The target is a transcriptional regulator from Marinobacter, possibly just one domain of it.

Target sequence: MKVNISSVKEAGMLVRAVRKSERVRMDDLAGAAGVGYVFVSDAERGKETIQFGRFLRLLDELGIRMEFDVPESAMPIYRKLQEKGRKAAAIEEKGPASRSGI

Starting nanobody, numbered sequentially along the chain: QVQLQESGGGLVQPGGSLRLSCTASESNIIVFFMGWYRQISGKERELVARIRMRLPGIDYSDSVKGRFTITRDNTKNTVYLQMNSLKRGDTAVYYCNARLRSSSGNEDIWGQGTQVTVSS

Backbone model:
């Protein structure tokens, strides 16, 4: 089910609701996500300054999918940025030697 | 790319039992959920059973509660579905599903499907 959220507080309430519905303890979630217990508590209470990467790890562990409803005009630019990121990753995998060509 | 290796299934009489298994094949992945969905002919794919791989938690559809049991083996990234007291209405293609993170990011991976047929 999809839920419309518009604040860190609402996101935190959703995380708490999902965790409690599955009877998952806060310390178990913290351990699985590789974060501290206090981080989970802060995230659920809607602390505005939580580290986003760690928050995403909570979502992963709980099976919460995050989707962005974005203006269509952004999509050509986003796809171009994704393409650059893929090319950069591919170059790094090949290494300098494979790029010499001679 | 991550692939799911499915086994089990087949033809069984009403009241019979079958066991499905599913394994995620990569060692450099983090698997969050594994389980089965089924597609009854002419209907949309529906959840059957799903288990959290890193946390406690199991979800069953109401139609299989008390008859089906999902279990996990985290050392092998493997799940098993014990299907007891099978009914003709359980006839479907059963798809293993895993939600995981690999070097490519977050992925939802589906198996090729396993036919389960319940008929006298």
């Amino acid at each position: 089910m999809k839920v419309n959220i518009s604040s860190v507080k609402e996101a935190g309430m959703l995380v708490r609701a999902v965790r409690k519905s599955e009877r998952v303890r806060m310390d178990d979630l913290a351990g699985a996500a590789g974060v501290g217990y206090v981080f989970v508590s802060d995230a659920e209470r809607g602390k505005e300054t939580i580290q986003f990467g760690r928050f995403l790890r909570l979502l992963d562990e709980l099976g919460i999918r995050m989707e962005f409803d974005v203006p269509e005009s952004a999509m050509p630019i986003y796809r171009k940025l994704q393409e650059k990121g893929r090319k950069a990753a591919a170059i790094e995998e090949k290494g300098p030697a494979s790029r010499s060509g001679i | 790319q991550v692939q799911l290796q499915e086994s089990g299934g087949g033809l069984v009489q009403p009241g019979g039992s079958l066991r499905l298994s599913c394994t995620a094949s990569e060692s450099n992945i983090i698997v969050f959920f594994m389980g089965w969905y089924r597609q009854i002919s002419g209907k949309e794919r529906e959840l059957v059973a799903r288990i959290r791989m890193r946390l406690p938690g199991i979800d069953y559809s109401d139609s299989v509660k008390g008859r089906f049991t999902i279990t996990r083996d985290n050392t092998k990234n493997t799940v098993y579905l014990q299907m007891n007291s099978l009914k003709r209405g359980d006839t479907a293609v059963y798809y293993c599903n895993a939600r995981l993170r690999s070097s490519s990011g977050n992925e939802d991976i589906w198996g090729q499907g396993t036919q389960v047929t319940v008929s006298s």

However plausible they look, all structures and binding effects here are computed predictions, not measurements.

Within the binder, p.Leu55Ile decreases predicted affinity for the target. Leu55, in CDR2, lies against the target's Val24, Asp28, Leu29, Ala32 and Glu61, whereas the variant has no reliable docked position. Isoleucine is just as hydrophobic but branches closer to the backbone, so shape may be the problem.

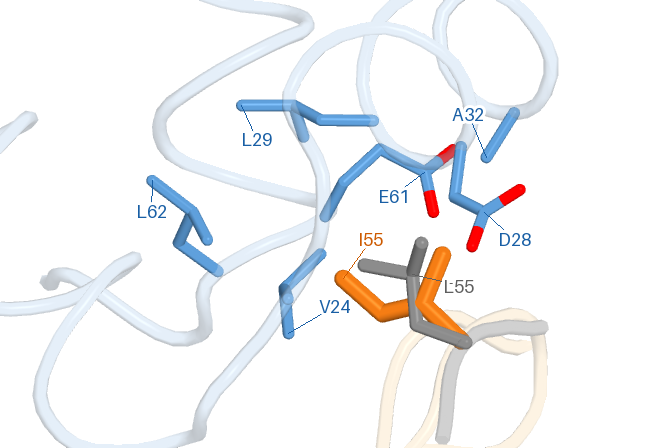
Close-up of p.Leu55Ile near target Val24, Asp28, Leu29, Ala32, Glu61 and Leu62, with the old side chain gray, the new one orange and target residues blue. Only one of the repeated predictions is pictured each time, with dashes for its possible hydrogen bonds; some don't hold up in repeat predictions, and the text doesn't count them.

In the p.Phe32Lys candidate, the modelled bond with the target is weaker than in the parent, still the starting nanobody. Phe32, in CDR1, rests on the target's Asp60 and Glu61. Lysine looks like a natural partner for two acids, yet no convincing complex emerges. The ring's flat surface may matter more than charge.

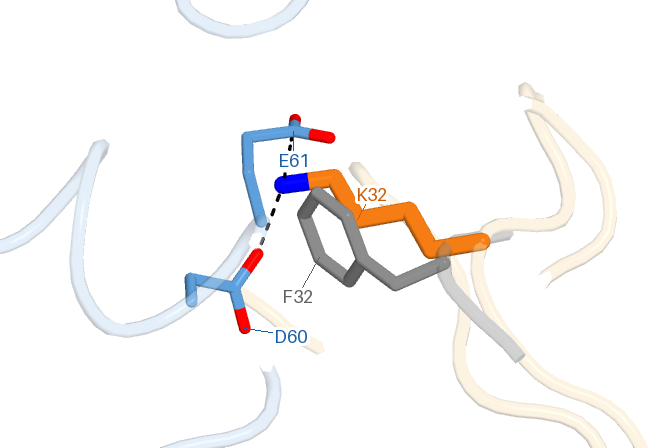
Close-up of p.Phe32Lys beside target Asp60 and Glu61.

With p.Phe32Arg, the predicted complex seems more loosely bound. Arginine offers a planar, positively charged group, but its placement against the target is uncertain, so nothing clearly replaces the phenylalanine's contacts.

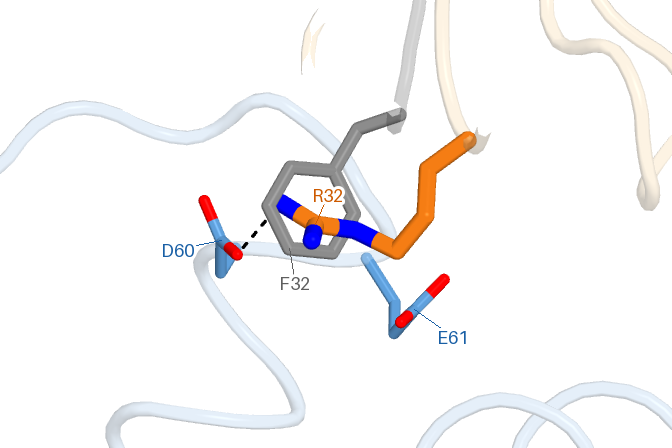
Close-up of p.Phe32Arg with target Asp60 and Glu61.

The p.Arg54Glu/p.Asp59Arg candidate underperforms the parent in predicted binding. In CDR2, Arg54 forms a salt bridge with target Glu61 and a hydrogen bond to the backbone of target Ala32, while Asp59 has no consistent partner. The variant docks ambiguously. Putting an acid beside Glu61 is a plausible cause, though the two charge reversals cannot be separated.

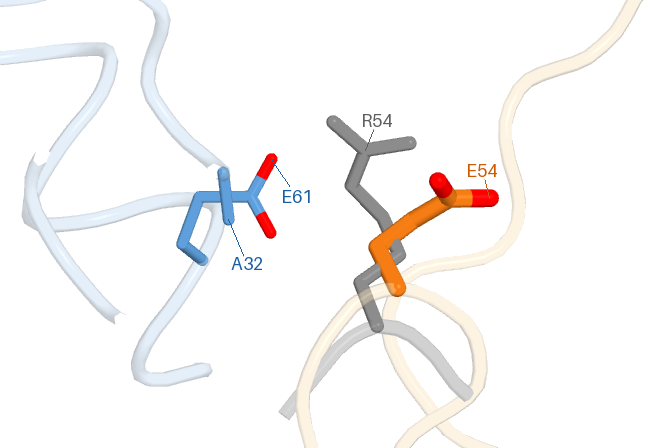
Close-up of p.Arg54Glu near target Ala32 and Glu61.

The p.Phe32Leu/p.Gly57Asp pair lowers computed affinity and leaves the binding geometry unresolved. Leucine removes the ring that covers target Asp60 and Glu61. The binder's Gly57 makes no lasting contact, but aspartate there could restrict CDR2's backbone. Either could be responsible.

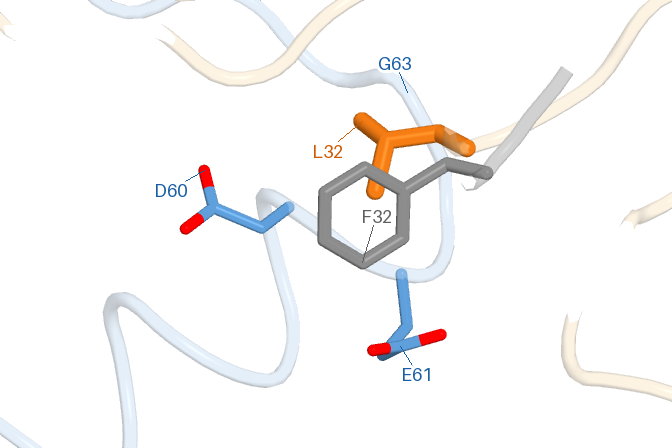
Close-up of p.Phe32Leu with target Asp60, Glu61 and Gly63.

For p.Leu55Lys, the predicted bond is much weaker than the parent's, and no dependable arrangement is found. Target Asp28 and Glu61 are nearby, but the leucine also touches target Val24, Leu29 and Ala32. Pushing a charge against those nonpolar side chains is probably costly.

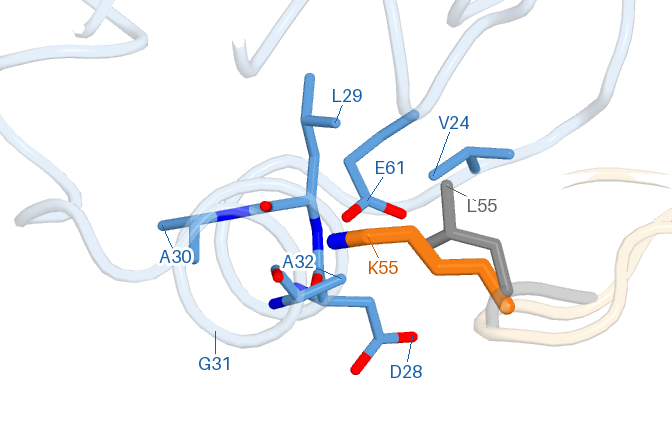
Close-up of p.Leu55Lys, laid onto the parent's pose, with target Val24, Asp28 through Ala32, and Glu61.

With p.Leu55Val, the modelled complex looks looser and its orientation is uncertain. Valine is shorter than leucine and branches early, like isoleucine, so it may not reach the same patch. In this parent, being hydrophobic is apparently not enough.

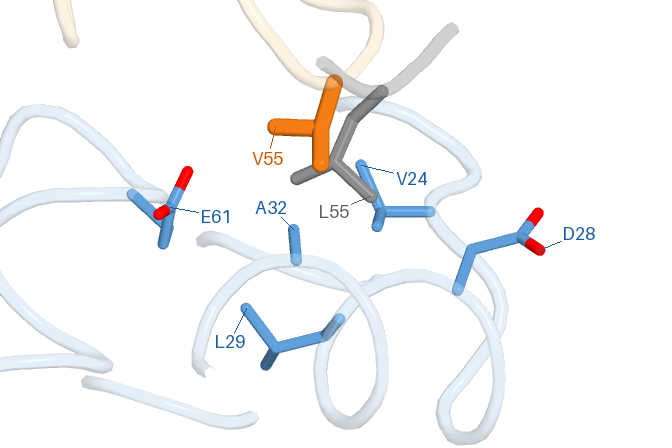
Close-up of p.Leu55Val among target Val24, Asp28, Leu29, Ala32 and Glu61.

Predicted binding of p.Pro56Asp falls short of the parent's. The CDR2 proline only grazes target Val24 and Asp28, and the variant yields no trustworthy complex. Aspartate could repel Asp28, and losing proline could loosen the loop.

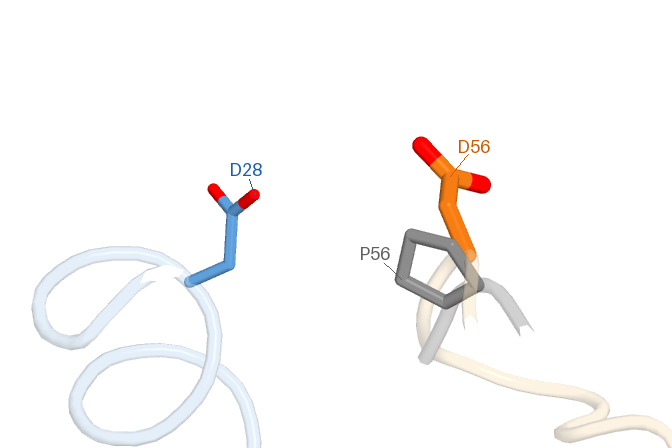
Close-up of p.Pro56Asp next to target Asp28.

Together, p.Phe33Val/p.Leu55Ile/p.Asp59Tyr/p.Arg99Phe increase predicted affinity, and this candidate becomes the parent. In CDR1, Phe33 sits on target Leu62 and Gly63, whereas valine only brushes that stretch. Ile55 keeps just Asp28 and Leu29 of the leucine's target contacts, and Tyr59 settles against target Glu22, where aspartate had no steady role. In CDR3, Phe99 gives up arginine's hydrogen bond to the target's Gly63 backbone, but lies against target Asp60, Gly63 and Arg65 without bringing two positive charges together.

Elsewhere, the binder's Arg50 gains a salt bridge to target Glu22, and its Arg52 and Pro56 now press on target Val24 and Asp28, respectively. Less repulsion and new packing could both help, but no single substitution can take the credit. Ile55, unfavorable alone, is carried forward with the rest.

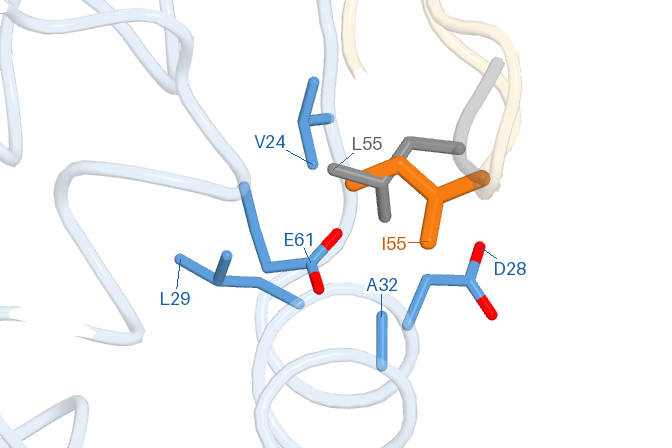
Close-up of p.Leu55Ile with target Val24, Asp28, Leu29, Ala32 and Glu61.

In the p.Tyr59Gly/p.Arg101Asn candidate, the computed bond is weaker than in the new parent. Glycine retains little of tyrosine's contact with target Glu22. In CDR3, Arg101 has a salt bridge to target Asp60, while the shorter, neutral asparagine finds no regular partner. Both losses probably count, in unknown proportions.

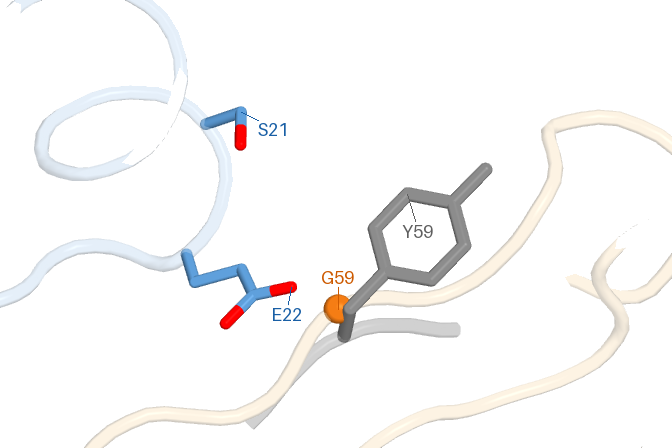
Close-up of p.Tyr59Gly near target Ser21 and Glu22.

With p.Arg52Tyr/p.Phe99Tyr, the predicted complex seems more tightly bound, and both substitutions are kept. In CDR2, Arg52 bridges to target Glu22 and hydrogen-bonds to the backbone of target Glu61 and Leu62. Tyrosine keeps only the Leu62 bond, but lies against all three residues and target Val24. Tyr99 stays on target Gly63 and Arg65 while leaving Asp60, and the binder's Ile55 moves from target Asp28 and Leu29 to Val24. Arg52's salt bridge thus looks dispensable, perhaps because the binder's Arg50 already pairs with Glu22, though either substitution could drive the gain.

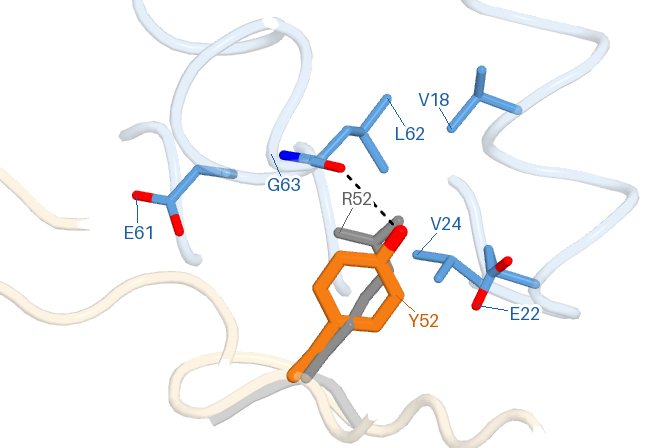
Close-up of p.Arg52Tyr with target Val18, Glu22, Val24, Glu61, Leu62 and Gly63.

The p.Phe32Glu/p.Tyr52Ile/p.Arg101Trp/p.Asp108Phe candidate badly underperforms the parent in predicted binding, with no credible docking. Glu32 would face the target's acidic Asp60 and Glu61, and isoleucine cannot make Tyr52's side-chain hydrogen bonds. The two new aromatics remove CDR3's salt bridges, from Arg101 to target Asp60 and from Asp108 to target Arg65. With so many plausible costs, none can be singled out.

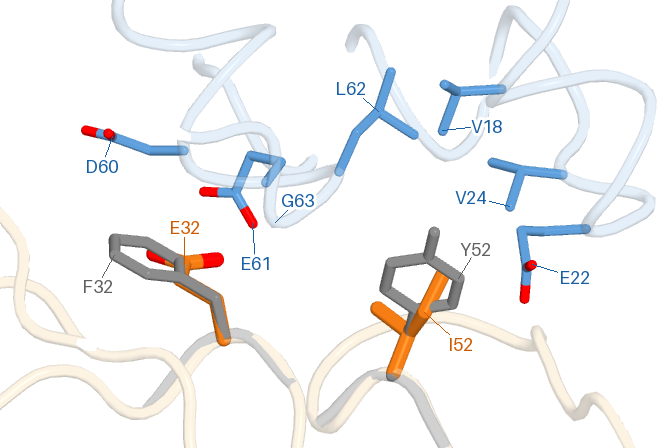
Close-up of p.Tyr52Ile and p.Phe32Glu, laid onto the parent's pose, with target Val18, Glu22, Val24 and Asp60 through Gly63.

On its own, p.Tyr52Ser raises predicted affinity and gives the next parent. Serine trades the ring's broad packing and its bond to the target's Leu62 backbone for a hydrogen bond to target Glu22. Meanwhile the binder's Arg50 comes to lie against Glu22 and bonds to the target's Gly63 backbone, and the binder's Val33 settles on Gly63. A small polar residue may give these neighbors room to seat better.

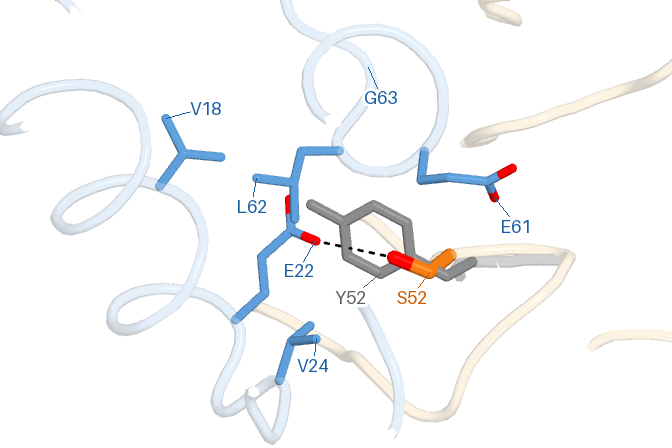
Close-up of p.Tyr52Ser near target Val18, Glu22, Val24 and Glu61 through Gly63.

In the p.Arg50Leu variant, the modelled bond is far weaker than in the parent. This CDR2 arginine ties the target's Glu22 side chain to its Leu62 and Gly63 backbone through a salt bridge and hydrogen bonds. Leucine still touches Glu22 but can make none of those bonds. The whole binder shifts: its Phe32 slides from target Asp60 and Glu61 to Leu62 and Gly63, and its Val33 from target Gly63 to Glu22. Arg50 therefore appears to anchor the orientation.

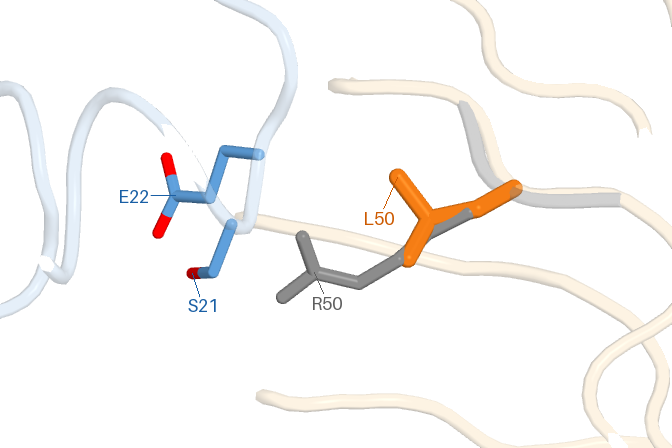
Close-up of p.Arg50Leu, with the parent laid onto the new pose, beside target Ser21 and Glu22.

With p.Ser52Leu/p.Ile55Leu/p.Tyr99Arg/p.Asp108Tyr, the predicted complex seems much looser and has no well-defined geometry. Leu52 cannot reproduce serine's hydrogen bond to target Glu22, and Leu55 replaces an isoleucine now resting on target Val24 and Leu29. Arg99 removes a ring lying along target Gly63, Ile64 and Arg65, and restores a positive charge there just as Tyr108 removes the acid that pairs with Arg65. That combination looks unfavorable, although the individual effects are unknown.

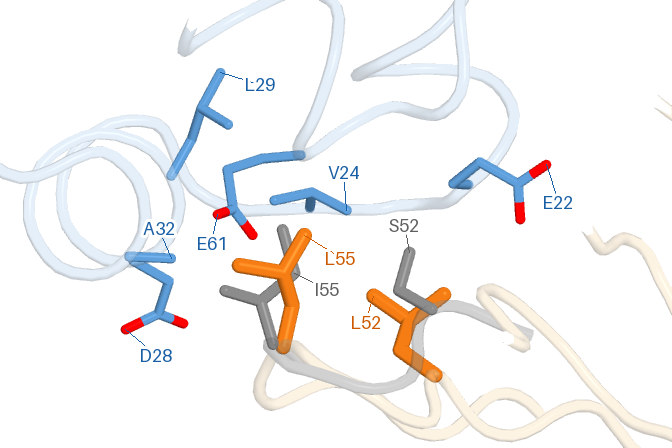
Close-up of p.Ile55Leu and p.Ser52Leu with target Glu22, Val24, Asp28, Leu29, Ala32 and Glu61.

The p.Phe32His candidate falls far behind the parent in computed binding. Histidine still sits on target Asp60 and Glu61 and even adds a hydrogen bond to Glu61, while the binder's Arg50 loses its packing against target Glu22. These contacts do not explain so large a drop. Possibly the site prefers a larger, nonpolar ring.

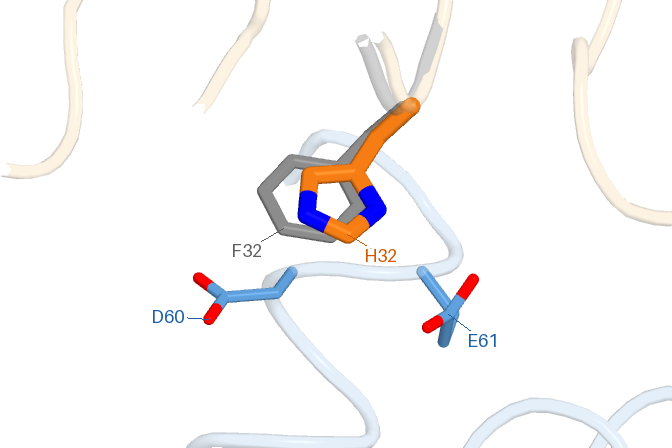
Close-up of p.Phe32His against target Asp60 and Glu61.

The best design overall is the parent reached with p.Tyr52Ser, which differs from the start by p.Phe33Val/p.Arg52Ser/p.Leu55Ile/p.Asp59Tyr/p.Arg99Tyr. It is predicted to bind far better than the starting nanobody, with a confidently modelled interface.

Final sequence: QVQLQESGGGLVQPGGSLRLSCTASESNIIVFVMGWYRQISGKERELVARISMRIPGIYYSDSVKGRFTITRDNTKNTVYLQMNSLKRGDTAVYYCNAYLRSSSGNEDIWGQGTQVTVSS

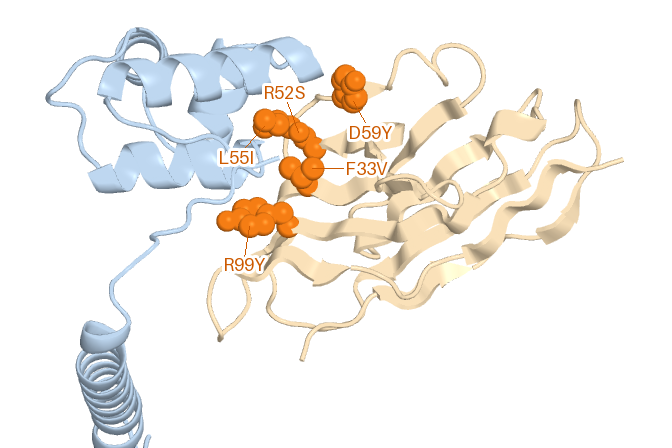
The whole final complex, with the target pale blue, the binder pale orange and side chains that differ from the start as orange spheres.

Against this target, the predictions favor surrounding its Glu22 with a long cationic side chain at binder position 50, a small hydrogen-bonding one at 52 and an aromatic at 59, helped by a backbone hydrogen bond from binder Ile58. At the target's Asp60 and Glu61, they favor phenylalanine at binder position 32, with binder Arg54 pairing with Glu61 and binder Arg101 and Asn106 holding Asp60. The target's Gly63 to Arg65 stretch takes a neutral ring at binder position 99, a valine at 33 and an acid at 108. Its Val24 and Leu29 suit an aliphatic residue at binder position 55, whose best shape seems to depend on the neighbors, while binder Pro56 covers target Asp28.

The single substitutions argue most firmly for Arg50, Ser52 and Phe32, and against lysine at 55 or aspartate at 56. Support for the other positions comes mainly from contacts and grouped changes. The predictions discourage swapping Phe32 for a basic or polar residue just because acids are nearby, and more tentatively, giving up the CDR3 salt bridges or placing a positive charge beside the target's Arg65.